Client: Which surface of the target does this minibinder cover?

Consultant: The target is a Lactobacillus beta-hydroxyacyl-ACP dehydratase, and the site spans a helix, a stretch of strand and the neighboring loops. Everything said here about structure and binding comes from computed predictions, not measurements.

Client: The target sequence is: MEEENISITNFLKQRYPMLLVDKVVDYNDKSTKTIKYFTNSDPFMLGHFKDFPMYPAVLLVELLAQSISFSIYKKLGTLDNIWFLSINRCHYYGYFVPGDVAKVTVNIQSIDETGIIQCSGFIKNQHDTKIVECKFNLIRKKIH

The starting binder is: NDGQTVAEALAEFTAAMIEVDKKMDEAMPRGFDMDFDVLKKFLRAGHNFERVLDEQIARDARN

Folding the sequences together gives this model.
Amino acid sequence: MEEENISITNFLKQRYPMLLVDKVVDYNDKSTKTIKYFTNSDPFMLGHFKDFPMYPAVLLVELLAQSISFSIYKKLGTLDNIWFLSINRCHYYGYFVPGDVAKVTVNIQSIDETGIIQCSGFIKNQHDTKIVECKFNLIRKKIH
Amino acid sequence: NDGQTVAEALAEFTAAMIEVDKKMDEAMPRGFDMDFDVLKKFLRAGHNFERVLDEQIARDARN
């Protein structure tokens, strides 16, 4: 358990407050499962337009992208030159508040010869209610 | 640097997040579909915030 948390910061370049993955449950070269905990001290639990704090919806897409990085690394041996390309669909059924737990599952569907990585995933809460599902694309391209 | 502070970059980043959340709230309980142009604007603001923050940390470490 402790070794997986150390591995996270050795894998992902993001740091506070942009490192969103709290725990890697399991991963291989096709699929990753991660966990994120939501707390009152989360820097983005701003309570910005409601009477209660709510985690920003766009960061859940970032959480999916950070999560699939473990499978990408396992499959390709690197995370260099991987960028967000597009979304096919990213649908939200709800939101997260402090005390919630995000249970993330993301998959590599395909990697084509042009370097496009097709991904799909979903996030459920601690009650197994689906909160977001997304199909999105990353691209592996050369610098220069 | 370009003169943008960490606080200013964070404010732009959070404003982009708030705008999306407002649209999501208006769409609930029907469901909300993220628009790629909106996501792209958010990602650009986030990248800028990370760069400004990294530059500030590096500057502080030299002192």

Each round is compared with the template, the best design so far. What do K40M and D54Q do in the binder's second helix?

Consultant: Predicted affinity increases, and the pair enters the template. The starting binder cannot be placed reliably, whereas now M40 rests on target F84, and Q54 meets target R15 and hydrogen-bonds to the Y16 backbone. Either mutation could be responsible.

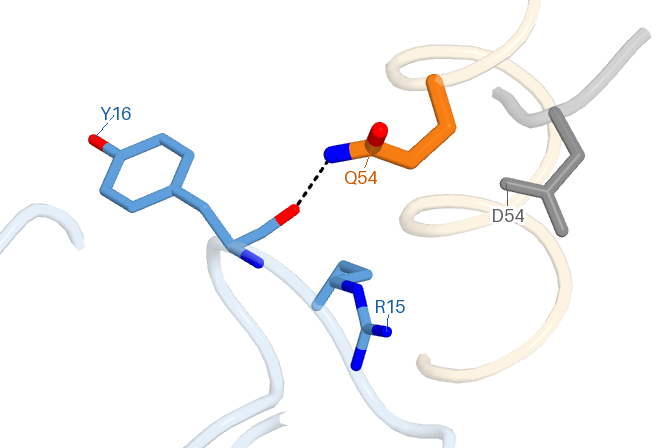
D54Q is shown with target R15 and Y16, with the old side chain gray, the new one orange and target residues blue. Throughout, dashed lines are the polar contacts of just the one model drawn; the description keeps to bonds found in a majority of the models.

Client: And F42G, in the same helix?

Consultant: Predicted affinity increases greatly, so G42 is kept. Phenylalanine lies against target V58 and L59, while glycine only grazes V58. However, binder F13 now reaches L59, and binder M17 reaches both. Removing bulk probably lets the first helix settle closer.

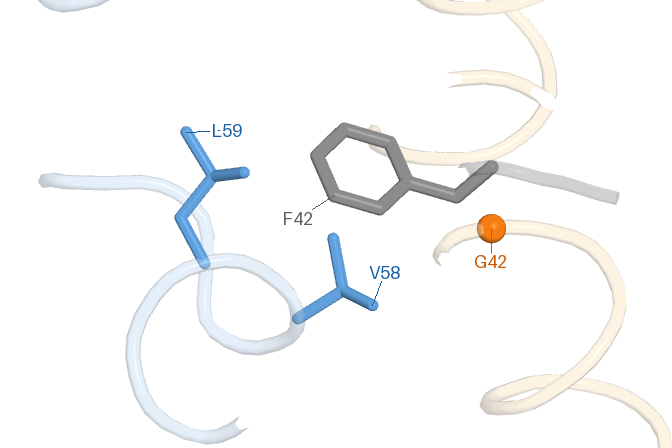
F42G is shown with target V58 and L59.

Client: What about F13M and F36Y, one in each helix?

Consultant: That variant is predicted to bind far more weakly. Position 13 keeps target F44 but loses M18 and L59, while ring 36 shifts from target I87, N88 and R89 to S86 and I87. Their effects cannot be separated here.

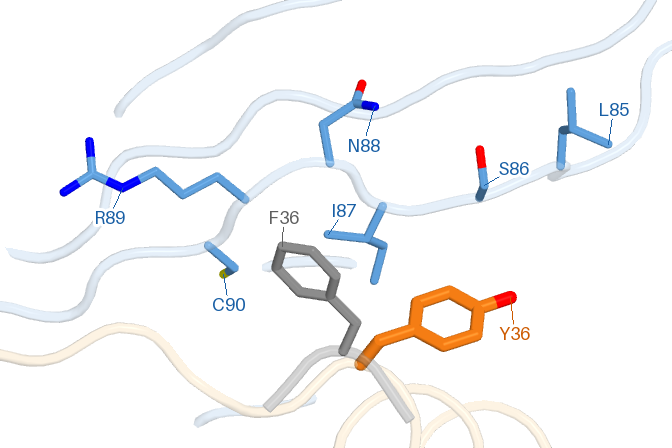
F36Y is shown along target L85 through C90.

Client: How does D25L fare in the first helix?

Consultant: It is computed to be unfavorable. Aspartate hardly reaches target F49, whereas leucine contacts F49, F52, M54 and Y95. Elsewhere, binder F32 and F36 lose contacts around the target strand, which may outweigh the local gain.

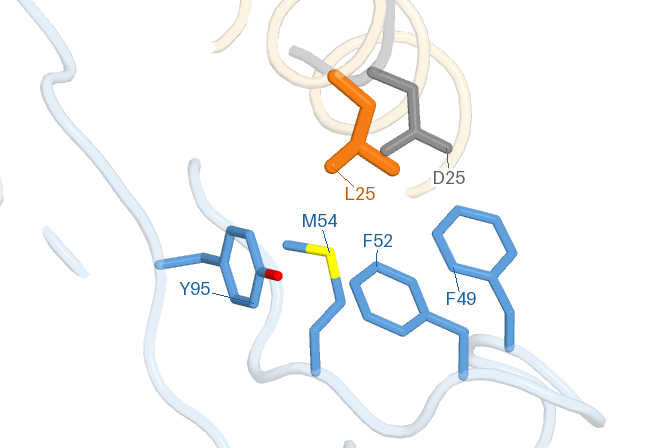
D25L is shown with target F49, F52, M54 and Y95.

Client: Back in the second helix, what does G42W do?

Consultant: Predicted affinity decreases sharply. Tryptophan presses on target V58, which glycine only brushes, but binder F13, M17 and V20 each lose a contact. Like phenylalanine, it seems to hold the first helix away.

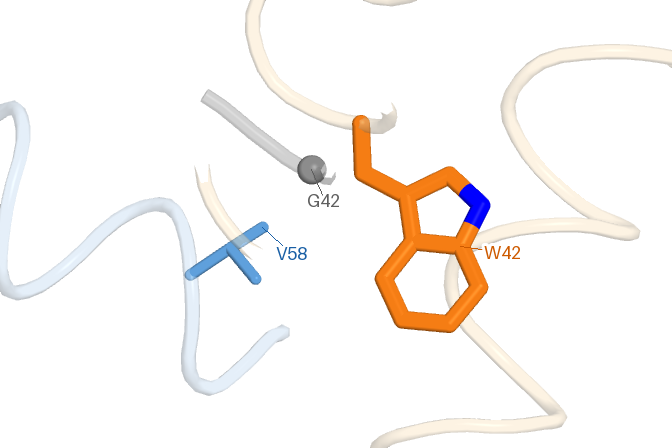
G42W is shown beside target V58.

Client: And D33Y in the connecting loop, with L53D in the second helix?

Consultant: Together they are computed to be strongly unfavorable. Tyrosine still hydrogen-bonds to target R89 but lacks aspartate's salt bridge to it and hydrogen bond to H91. Binder D53 gives up leucine's nonpolar contact with target P17. Either loss could matter.

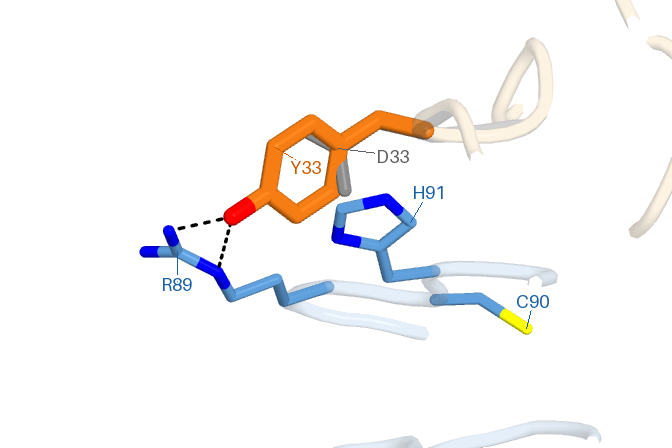
D33Y is shown with target R89, C90 and H91.

Client: What follows from F32E, also in the loop?

Consultant: The binder is predicted to bind much more tightly, and E32 joins the template. Phenylalanine's packing on target Y92 and its backbone hydrogen bonds disappear, and glutamate only skims target C90 and H91. But binder G31 and D33 gain hydrogen bonds to target H91 and C90 respectively, and binder M28 reaches target G94. The benefit plausibly comes from a repositioned loop.

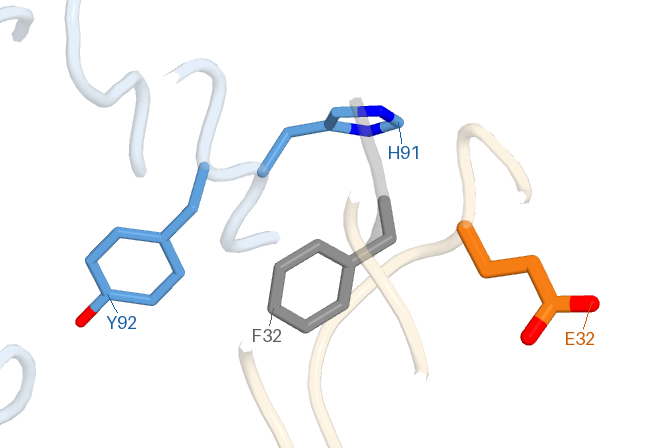
F32E is shown with target H91 and Y92.

Client: What about D25E and H47M, one per helix?

Consultant: Predicted affinity is about the same, so the template stands. Binder D25's salt bridge to target K50 and H47's hydrogen bond to target E62 both vanish without replacement, suggesting neither is essential.

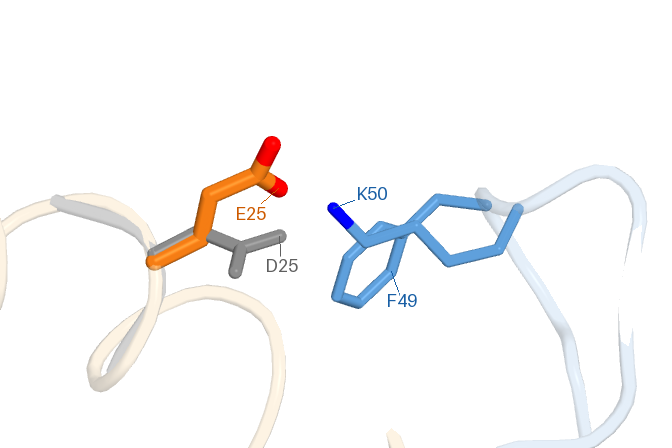
D25E is shown with target F49 and K50.

Client: And F13L, in the first helix?

Consultant: Computed binding hardly changes, and F13 stays. Leucine retains target F44 and loses M18 and L59, as methionine does. That hints at F36Y as the cause of the earlier drop, although the templates differ.

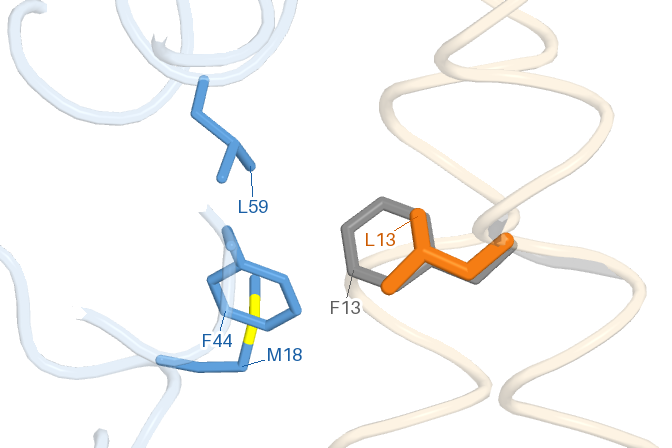
F13L is shown with target M18, F44 and L59.

Client: Further along that helix, what does D21W do?

Consultant: Predicted affinity decreases. Tryptophan keeps target F49 and M54 and adds H48, but forfeits aspartate's hydrogen bond to the A57 backbone. Binder M17, I18 and M24 also lose contacts, perhaps displaced by the ring.

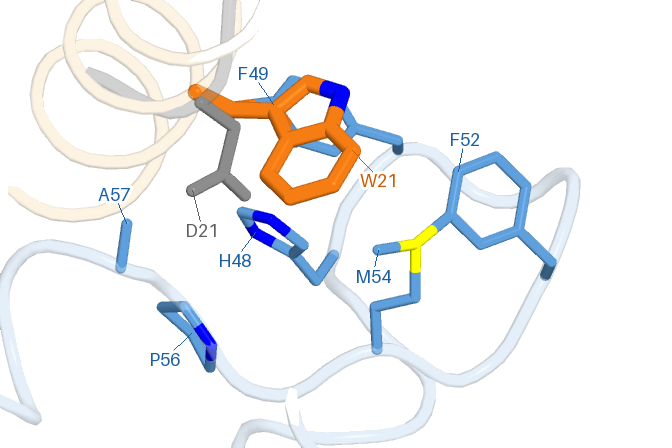
D21W is shown with target H48, F49, M54 and A57.

Client: How do L39M and H47K fare in the second helix?

Consultant: The pair is predicted to bind more weakly. Methionine keeps target V58 and I87 and trades C90 for V61 and Y92, while lysine loses the bond to target E62. That bond seems dispensable in the H47M round, so the cost may lie in methionine's shape or lysine's charge.

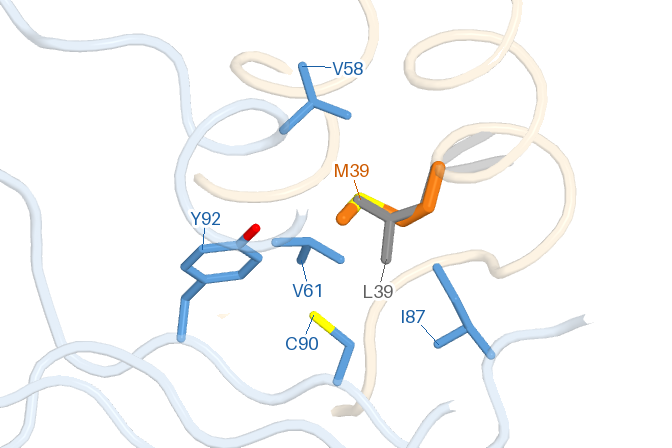
L39M is shown with target V58, V61, I87, C90 and Y92.

Client: What about I18V, in the first helix?

Consultant: It is computed to be roughly neutral and is not carried forward. The shorter side chain loses target F49 but still reaches H48, which apparently suffices.

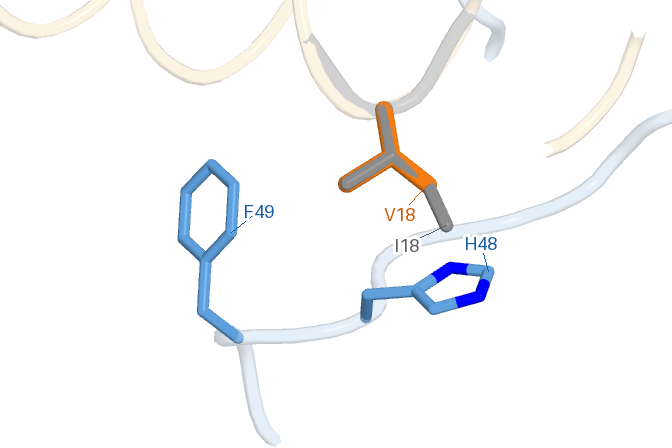
I18V is shown with target H48 and F49.

Client: And D21F, a turn further on?

Consultant: This mutation is computed to be unfavorable. Packing on target F49 and M54 survives, but the A57 backbone bond goes, and binder M24 leaves target M54. Both rings tried here share those losses, suggesting a need for a small hydrogen-bond acceptor.

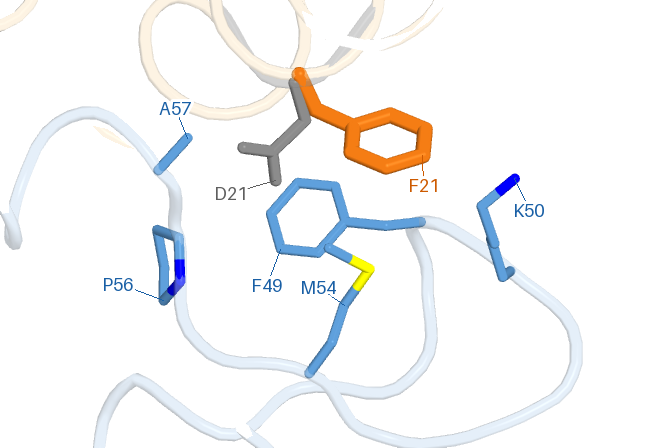
D21F is shown with target F49, M54 and A57.

Client: What does M28Y do, late in the first helix?

Consultant: Predicted affinity decreases. Tyrosine keeps target Y92 and Y93 and adds a hydrogen bond to the Y93 backbone, but loses G94. A rigid ring may fit this spot less well than an aliphatic chain.

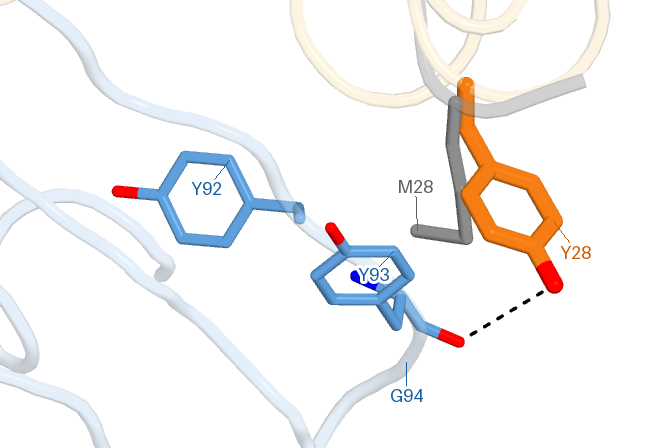
M28Y is shown with target Y92, Y93 and G94.

Client: And F49I, in the binder's second helix?

Consultant: That design is predicted to bind much more weakly. Phenylalanine spans target P17 and M18, while isoleucine reaches only P17. Binder F13 also leaves M18 as first-helix contacts rearrange, so the ring may help seat both helices.

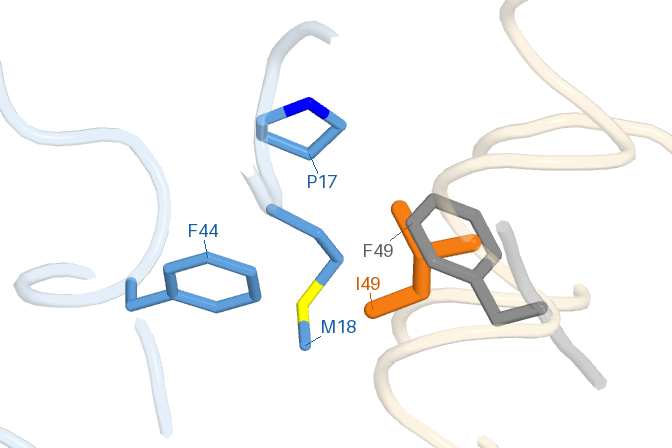
F49I is shown with target P17, M18 and F44.

Client: What about I18N and E50I, on separate helices?

Consultant: Predicted affinity decreases steeply. Asparagine loses target H48 and F49. Position 50 exchanges target Q14 for P17 and loses its bond to the R15 backbone, while binder F49 comes off target P17 and M18. Neither mutation can be blamed alone.

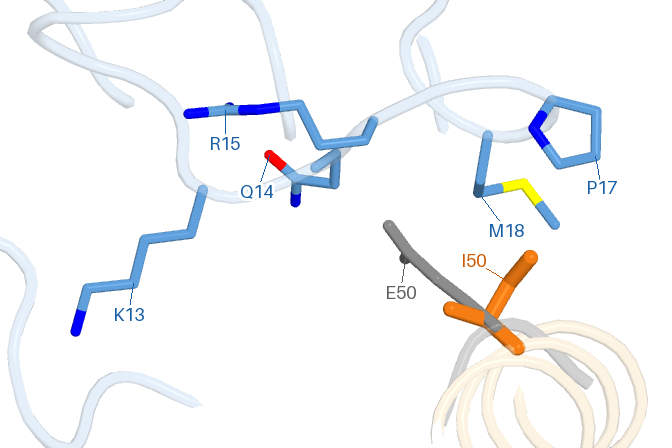
E50I is shown with target Q14, R15, P17 and M18.

Client: How do the loop mutations D33L and M34L fare?

Consultant: They are computed to be unfavorable. L33 touches target R89 and H91 but cannot make aspartate's R89 salt bridge or C90 hydrogen bond. Binder L34 keeps its backbone pairing with C90 but no longer packs against it. Lost charge pairing is a plausible cause, though never isolated.

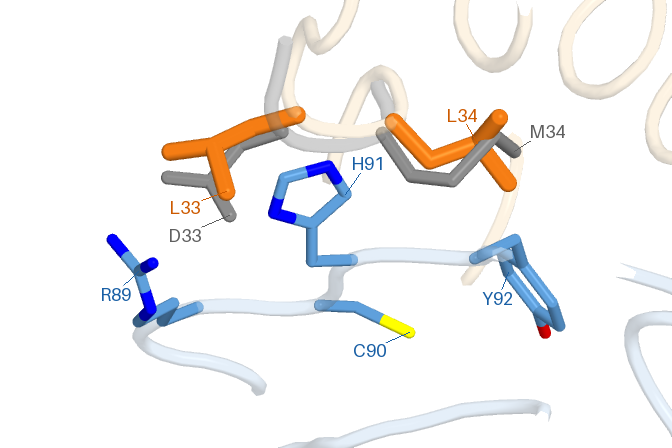
D33L and M34L are shown with target R89 through Y92.

Client: And M28I, in the first helix?

Consultant: Predicted affinity is essentially unchanged, so M28 remains. Isoleucine covers target Y92, Y93 and G94 as methionine does, consistent with an aliphatic preference.

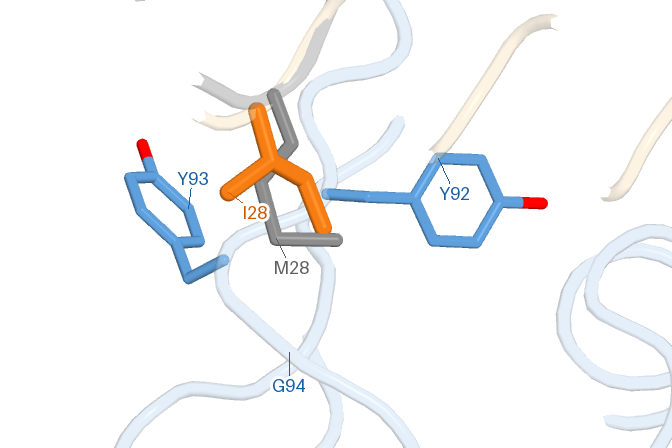
M28I is shown with target Y92, Y93 and G94.

Client: Which design ranks best overall?

Consultant: The one carrying F32E, K40M, F42G and D54Q, predicted to bind far more tightly than the start: NDGQTVAEALAEFTAAMIEVDKKMDEAMPRGEDMDFDVLMKGLRAGHNFERVLQEQIARDARN

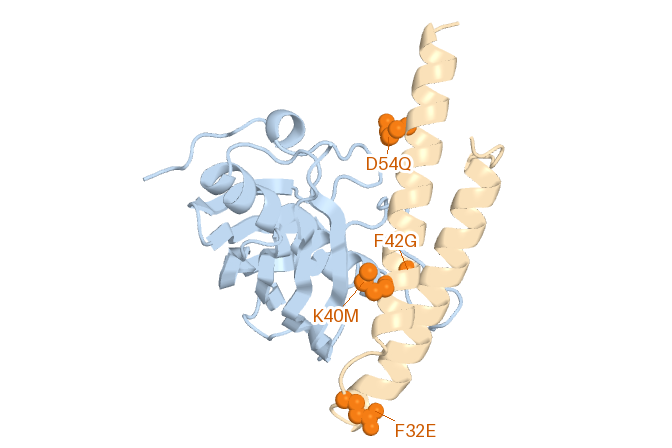
The whole complex is shown with the target pale blue, the binder pale orange and side chains that differ from the start as orange spheres.

Client: So what does this target want from a binder?

Consultant: The predictions favor a broad nonpolar face. Binder F13, M17, V20, M24, L39 and L43 cover the target helix and its surroundings, while F36 and M40 lie along the strand, though most of these are never varied alone. Binder position 49 favors a ring over target P17 and M18, and positions 18 and 28 suit aliphatic chains.

They also favor selected polar contacts: binder D21 to the target A57 backbone and, less certainly, D33 to target R89 and C90 and E50 to the target R15 backbone. The largest predicted gains come from replacing phenylalanines, with glycine at 42 and glutamate at 32, which apparently lets other residues engage. Avoid rings at binder positions 21, 28 and 42 and leucine at 25, and distrust any added contact that costs others elsewhere.